The target is a helix-turn-helix transcriptional regulator.

Target sequence: MNDAQTKPQPLTRNRPSVVDGQGQPVRLTPREQEVLYYCAHAKTSWEIGRILGCEASTVNYHVGNILRKFSVCTRVAAVIKALRYGLLTIQ

Starting nanobody, numbered sequentially along its chain: QVQLVESGGSLVQPGGSLRLSCAASGRTSDIAAVGWFRQAPGKEREFVAAIGWSSGVTNYADSAKGRFTLSRDNTKNTVYLQMNSLKPDDTAVYYCAAALIFGLNPRVSEYDYWGQGTQVTVSS

Computed backbone of the complex, before any changes:
Amino acid sequence: MNDAQTKPQPLTRNRPSVVDGQGQPVRLTPREQEVLYYCAHAKTSWEIGRILGCEASTVNYHVGNILRKFSVCTRVAAVIKALRYGLLTIQ
Amino acid sequence: QVQLVESGGSLVQPGGSLRLSCAASGRTSDIAAVGWFRQAPGKEREFVAAIGWSSGVTNYADSAKGRFTLSRDNTKNTVYLQMNSLKPDDTAVYYCAAALIFGLNPRVSEYDYWGQGTQVTVSS
Repeated sequence: MNDAQTKPQPLTRNRPSVVDGQGQPVRLTPREQEVLYYCAHAKTSWEIGRILGCEASTVNYHVGNILRKFSVCTRVAAVIKALRYGLLTIQ
Repeated sequence: QVQLVESGGSLVQPGGSLRLSCAASGRTSDIAAVGWFRQAPGKEREFVAAIGWSSGVTNYADSAKGRFTLSRDNTKNTVYLQMNSLKPDDTAVYYCAAALIFGLNPRVSEYDYWGQGTQVTVSS
């Protein structure tokens, strides 16, 4: 906090690039971000579907895309990678 | 690349209601969440509520629960904050903010774009 009261000036969010197994930048869609966020909060696909208003099978589809994009085999690995590279924020 | 414009702030009596709007333009497909913050004179900026742009999932500060309701209109790229049972303590400049990384986060630093603010005054 500086000495002057001003309107908020959020710093430009640092958006580090993480790459897939092919060296391409990884980009998550807003829906994939929501799914991964709740994975990081230890929600099952059924619980995520209830939260987001979709079927668990739809959640599993998004999880599969996330795992492929991050070149990892588990949700936990995806969450860890996303946290390391600033692609995920936890309250 | 995202512009936010708040509107709807005014003077109201205690117990009254007010609806604030936050209209987004530009690269709105990149928005993951929208938050509302407020700042009273001489105080720190305070989280009010946040909503997921795609899902409509919400998070409310304790001071807002039960009195304030967030909603969105996907056809107008607009988020609404309905404020009921207003108290003098709700007097502040209200800001909307957009985050490109999803989280219904109470921290100011997690939001990438900010509106100019709209004044809400609650007095008898």

All structures and effects on binding described here come from a structure prediction model, not from laboratory measurement.

The first variant puts phenylalanine in place of Gly52, a binder CDR2 residue that grazes the target's Glu34. The calculation strongly disfavors it. No reliable pose emerges, perhaps because a position that had no side chain offers too little room for a ring.

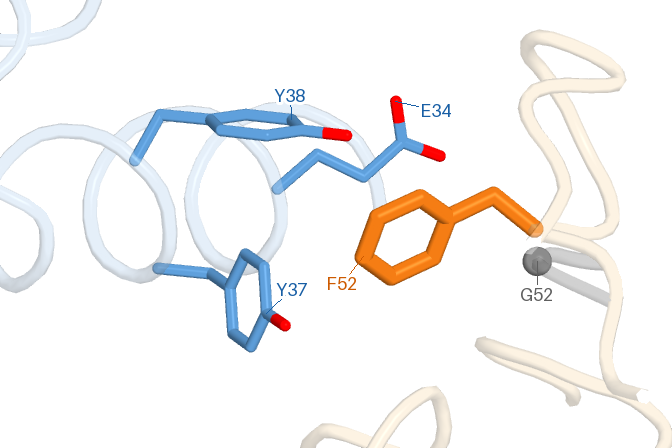
Phenylalanine in place of Gly52 near the target's Glu34, Tyr37 and Tyr38, with the old residue gray, the new one orange and target residues blue. Each close-up shows one of several predicted models, with close polar atoms joined by dashes; the discussion ignores those that don't recur across predictions.

Leucine in place of Ser55 comes with isoleucine in place of Ser109. In CDR2, Ser55 hydrogen-bonds to the target's Glu34 through both backbone and side chain, while Ser109 in CDR3 only brushes the target's Arg13. The pair is far inferior by the score, and the model cannot place it confidently. Losing a hydroxyl that suits a carboxylate is a plausible cause, though either mutation could be responsible.

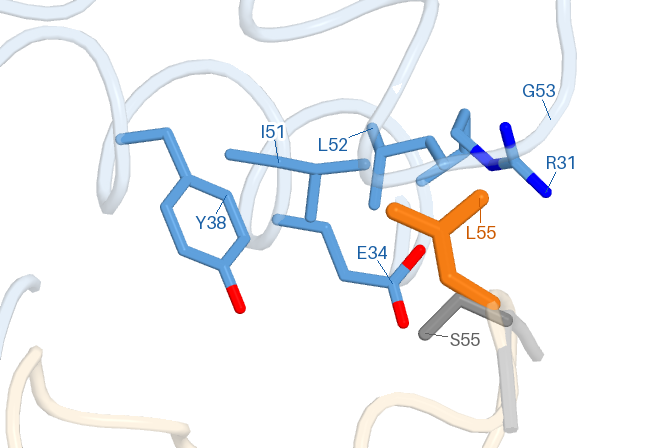
Leucine in place of Ser55, overlaid on the earlier pose, with the target's Arg31, Glu34 and Ile51.

Another variant combines arginine in place of Gly52, beside the target's Glu34, with tryptophan in place of Phe102. This CDR3 phenylalanine packs against the target's Gln33, Glu34, Tyr37 and Tyr38, and also makes a backbone hydrogen bond to Gln33. The combination is predicted to be very damaging and has no dependable pose. Arginine could in principle pair with glutamate, but both mutations add bulk, which may crowd this patch.

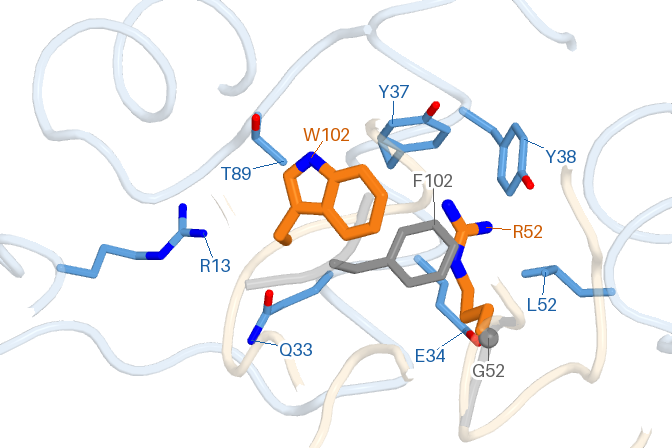
Arginine in place of Gly52 and tryptophan in place of Phe102, overlaid on the earlier pose, with the target's Gln33, Glu34, Tyr37 and Tyr38.

In CDR3, alanine in place of Gly103 is paired with leucine in place of Asn105. The glycine lies lightly against the target's Tyr37 and Thr89, and the asparagine hydrogen-bonds to Thr89. Binding is predicted to weaken, and the placement becomes uncertain. Leucine cannot make the amide's hydrogen bond and alanine restricts the backbone, so either might contribute.

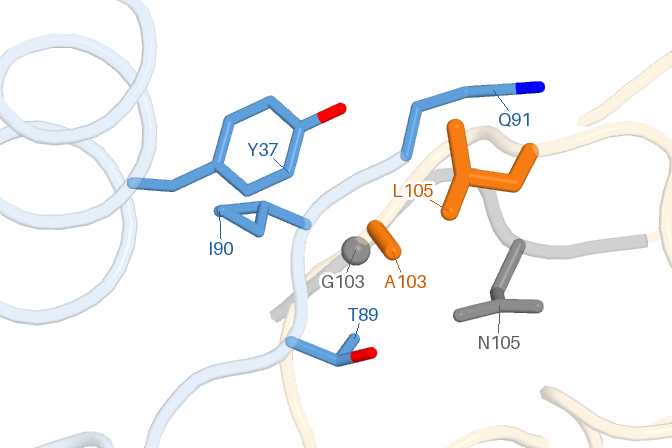
Alanine in place of Gly103 and leucine in place of Asn105, with the target's Tyr37 and Thr89.

Proline in place of Val57 alters a CDR2 residue that rests against the target's Ile51. This variant is inferior by the score and yields no trustworthy complex. Valine is a natural nonpolar partner for isoleucine, whereas proline may distort the backbone that presents it.

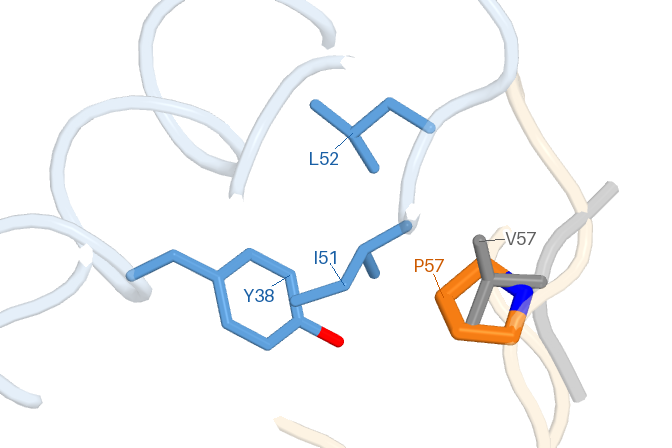
Proline in place of Val57, with the target's Tyr38, Ile51 and Leu52.

Next come leucine in place of Glu110 and isoleucine in place of Tyr111, both in CDR3. Glu110 forms a salt bridge with the target's Arg13 and a hydrogen bond with its Thr89, while Tyr111 has no lasting target contact. The calculation heavily disfavors the pair and settles on no pose. Leucine can supply neither polar interaction, although removing the tyrosine might also unsettle the loop.

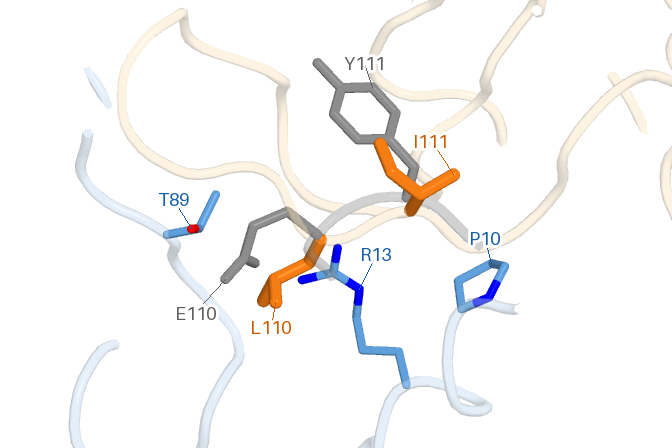
Leucine in place of Glu110 and isoleucine in place of Tyr111, overlaid on the earlier pose, with the target's Pro10, Arg13 and Thr89.

Arginine in place of Gly103 revisits, on its own, the binder position that skims the target's Tyr37 and Thr89. It is predicted to be damaging, with no clear binding geometry. Together with the alanine variant, this suggests that the loop needs glycine's small size or backbone freedom here.

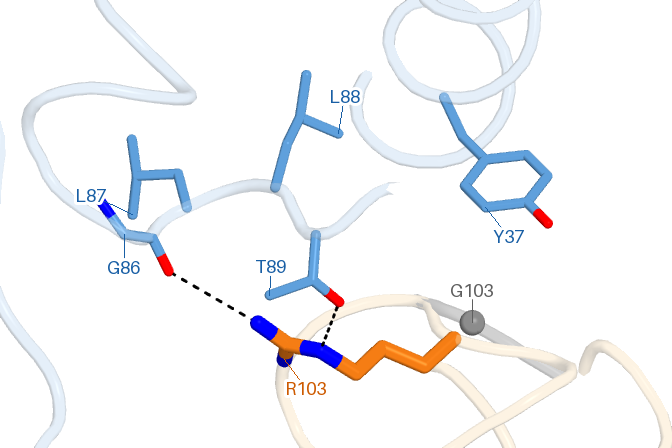
Arginine in place of Gly103, with the target's Tyr37, Leu88 and Thr89.

Tyrosine in place of Phe102 adds just a hydroxyl to the binder ring that lies against the target's Gln33, Glu34, Tyr37 and Tyr38. Predicted binding weakens sharply, and the model offers no confident pose. The ring probably occupies a snug site where an extra polar group finds no room or no partner.

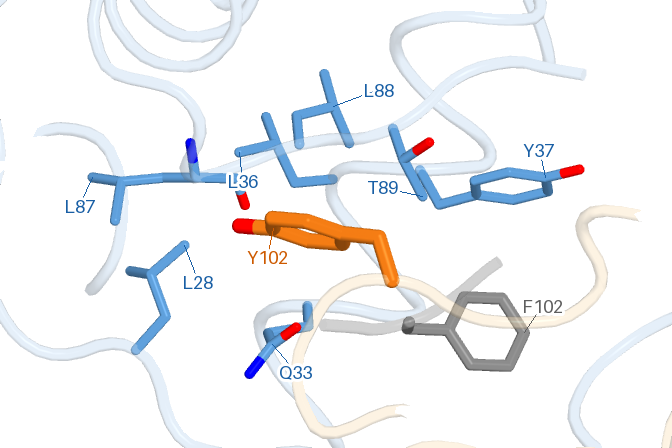
Tyrosine in place of Phe102, overlaid on the earlier pose, with the target's Gln33, Leu36, Tyr37 and Leu87.

A further CDR3 variant has isoleucine in place of Leu104 and aspartate in place of Tyr111. Leu104 makes slight contact with the target's Tyr37, Tyr38 and Gln91, and Tyr111 has no steady partner on the target. By the score it is much inferior, and its pose is unresolved. Such sparse contacts do not explain the result, though both residues may help shape the loop.

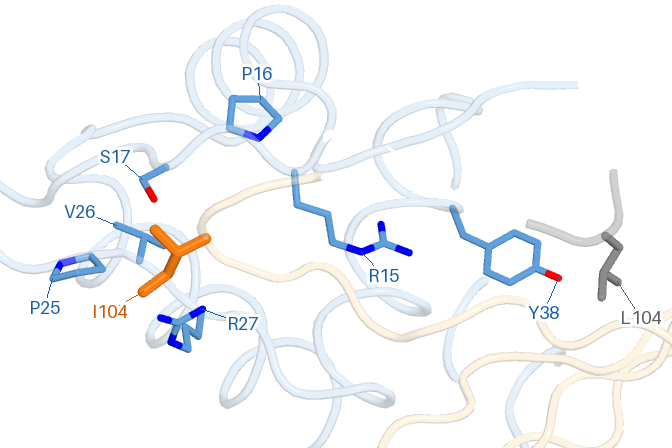
Isoleucine in place of Leu104, overlaid on the earlier pose, with the target's Arg15, Arg27 and Tyr38.

Isoleucine in place of Gly103 is joined by threonine in place of Asp112, also in CDR3. The glycine grazes the target's Tyr37 and Thr89, and the aspartate its Pro10. The pair is strongly disfavored by the calculation and cannot be placed reliably. This fits the apparent need for glycine at 103, but the threonine's share is unknown.

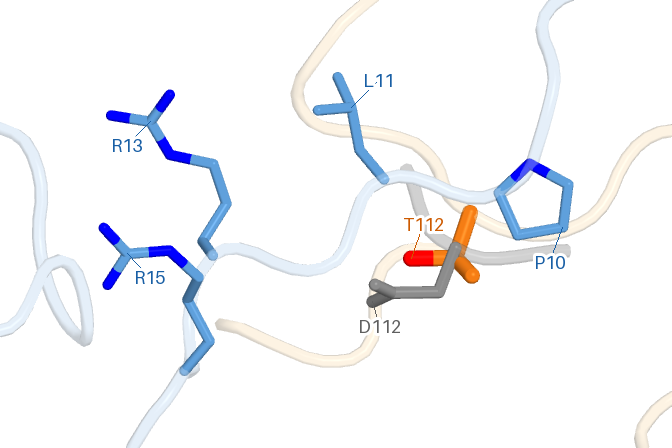
Threonine in place of Asp112, with the target's Pro10, Arg13 and Arg15.

Proline in place of Arg107 changes a CDR3 residue that hydrogen-bonds to the backbone of the target's Ile90. The mutation is predicted to be highly damaging, leaving no credible pose. Proline cannot donate that bond and may also bend the loop unfavorably.

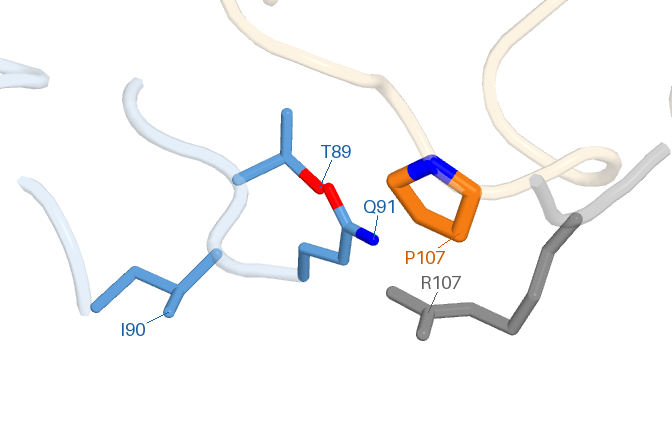
Proline in place of Arg107, overlaid on the earlier pose, with the target's Thr89, Ile90 and Gln91.

Phenylalanine in place of Trp53 accompanies leucine in place of Pro106. Trp53 in CDR2 has no persistent target contact, and Pro106 in CDR3 packs against the target's Gln91. This variant is superior by the score and becomes the incumbent, so both mutations carry forward. The pose shifts, with Phe53 grazing the target's Glu34 and Leu106 brushing its Thr89 and Gln91. The binder's Ser54 gains a hydrogen bond to the target's Arg31 and Asn105 now packs against Gln91, while Phe102 loses its packing with Tyr38. A smaller ring or a freer backbone may let the loops reseat, but neither mutation can be credited alone.

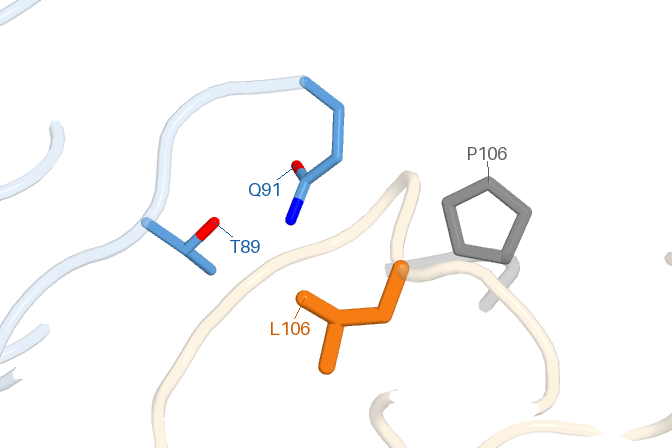
Leucine in place of Pro106, with the target's Thr89 and Gln91.

On this incumbent, leucine in place of Phe102 is combined with leucine in place of Glu110. Phe102 still packs against the target's Gln33, Glu34 and Tyr37 and keeps its backbone bond to Gln33, whereas Glu110 now only skims the target's Arg13 and Thr89. Binding is predicted to weaken greatly, and no firm pose is found. Leucine may fill the ring's site poorly, though the lost charge could also matter.

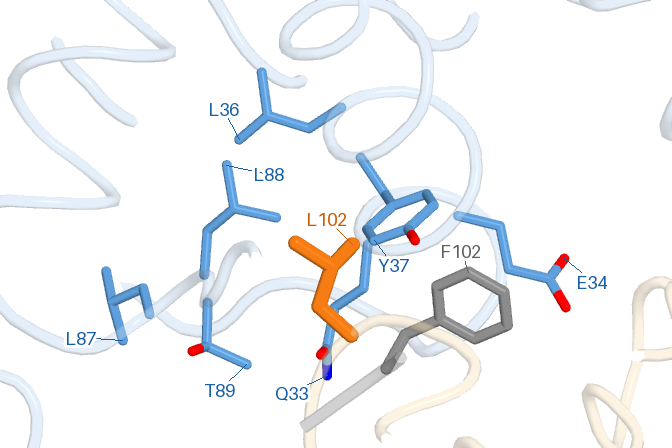
Leucine in place of Phe102, overlaid on the earlier pose, with the target's Gln33, Glu34 and Tyr37.

Alanine in place of Asn105 comes with isoleucine in place of Asp112. In the incumbent, Asn105 rests on the target's Gln91 and Asp112 lightly meets its Thr12 and Arg13. The calculation disfavors this variant by a wide margin and leaves its position uncertain. Both mutations make polar residues nonpolar, which may suit these polar neighbors badly.

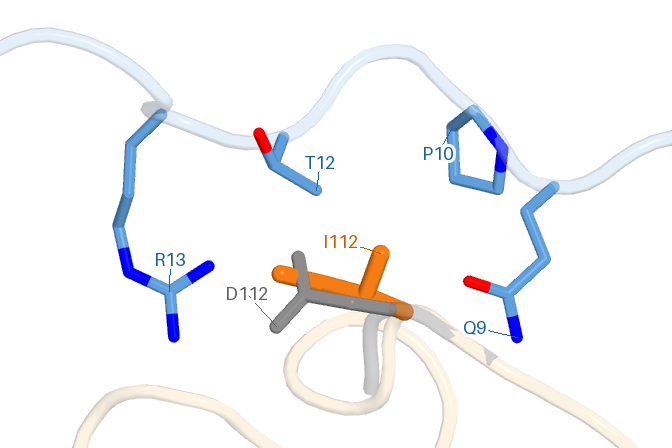
Isoleucine in place of Asp112, overlaid on the earlier pose, with the target's Pro10, Thr12 and Arg13.

Arginine in place of Ser29, in CDR1, is paired with phenylalanine in place of Leu104. The serine brushes the target's Pro30, and the leucine its Tyr37, Tyr38 and Gln91. The result is far inferior by the score, with no reliable complex. Both side chains grow, so crowding is possible, but the light contacts give no clear explanation.

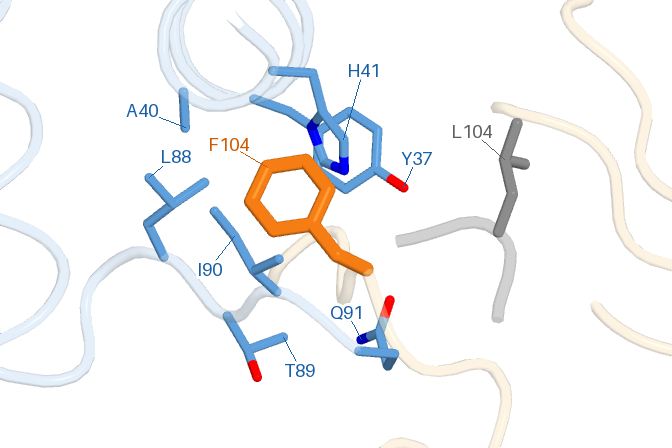
Phenylalanine in place of Leu104, overlaid on the earlier pose, with the target's Tyr37, His41 and Gln91.

Valine in place of Ser54 replaces the CDR2 residue that hydrogen-bonds to the target's Arg31. It is predicted to be advantageous and is kept, making this variant the incumbent. The pose shifts, and Val54 packs against Arg31. Arginine has a hydrocarbon stem beneath its charged tip, and covering that stem may be worth more than a hydrogen bond for which water competes.

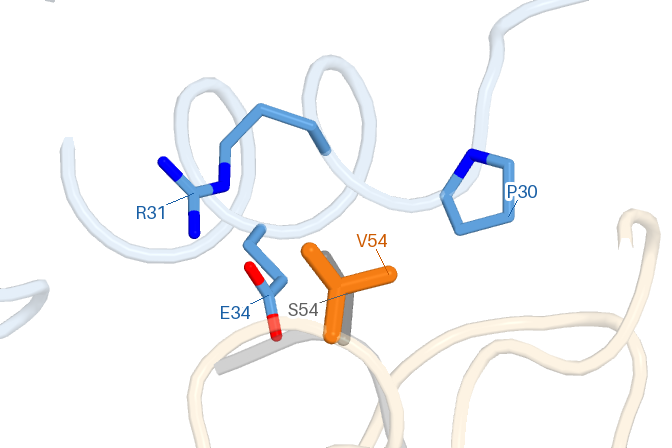
Valine in place of Ser54, with the target's Pro30, Arg31 and Glu34.

Leucine in place of Ile31 is tested with tryptophan in place of Ile101. Ile31 in CDR1 grazes the target's Pro30, and Ile101 in CDR3 packs against its Arg15 and Leu87. Together they are predicted to weaken binding substantially. The pose moves, yet both new residues keep the same partners, so the contacts do not account for the loss. The large indole may simply fit less well.

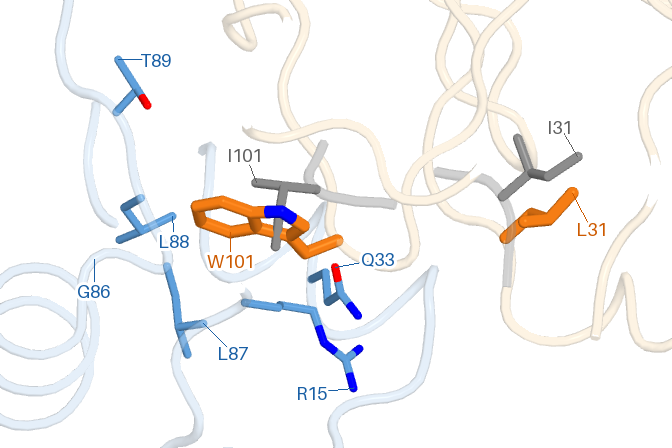
Leucine in place of Ile31 and tryptophan in place of Ile101, with the target's Arg15, Gln33 and Leu87.

Valine in place of Ala32 is combined with glutamine in place of Asp112. Ala32 in CDR1 packs against the target's Pro30, and Asp112 now lies lightly against its Arg15. The calculation strongly disfavors the pair. In a shifted pose, Val32 reaches the target's Gln33 as well as Pro30, and Gln112 has no steady contact. The binder's Glu110 gains a hydrogen bond to Thr89, but Val54 loses its packing with Arg31. The extra bulk at 32 may displace CDR2, or the loss of a negative charge near Arg15 may be the cost.

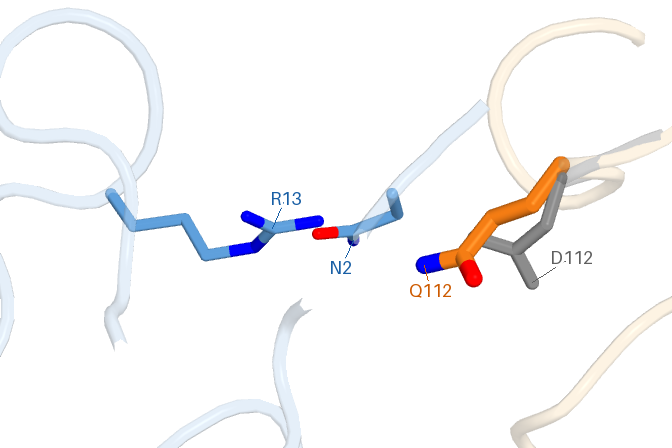
Glutamine in place of Asp112, with the earlier binder overlaid on the new pose, beside the target's Asn2 and Arg13.

The best design has phenylalanine in place of Trp53, valine in place of Ser54 and leucine in place of Pro106. It is far superior to the start by the score, and its predicted interface is moderately confident.

Final sequence: QVQLVESGGSLVQPGGSLRLSCAASGRTSDIAAVGWFRQAPGKEREFVAAIGFVSGVTNYADSAKGRFTLSRDNTKNTVYLQMNSLKPDDTAVYYCAAALIFGLNLRVSEYDYWGQGTQVTVSS

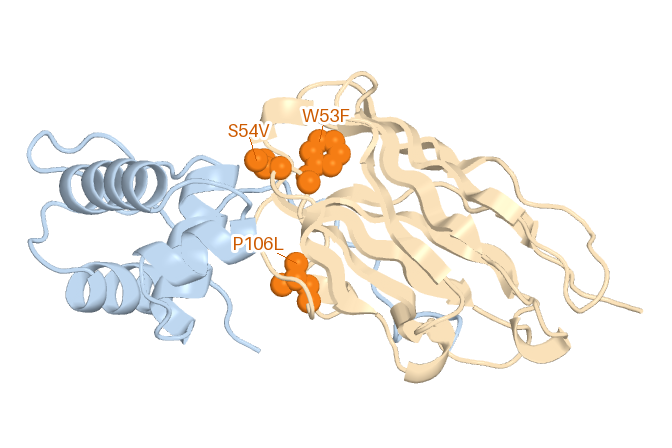
The whole final complex, with the target pale blue, the binder pale orange and side chains that differ from the start as orange spheres.

The predictions favor a binder anchored on the target's helical surface around Gln33, Glu34 and Tyr37. Phenylalanine at binder position 102 packs there, the backbone at Leu100 and Phe102 hydrogen-bonds to Gln33, and the small, polar Ser55 bonds to Glu34. Around this center, the preferred design uses modest nonpolar side chains: Ala32 against the target's Pro30, Val54 against Arg31, Val57 against Ile51, Ile101 against Arg15 and Leu87, and Leu106 against Thr89.

The calculations argue against adding side chains at binder Gly52 or Gly103, putting proline at 57 or 107, or altering Phe102, even by a hydroxyl. They also lean toward keeping the binder's polar Asn105, Glu110 and Asp112 and avoiding extra bulk at 32 and 101, although these positions were changed only in paired mutations.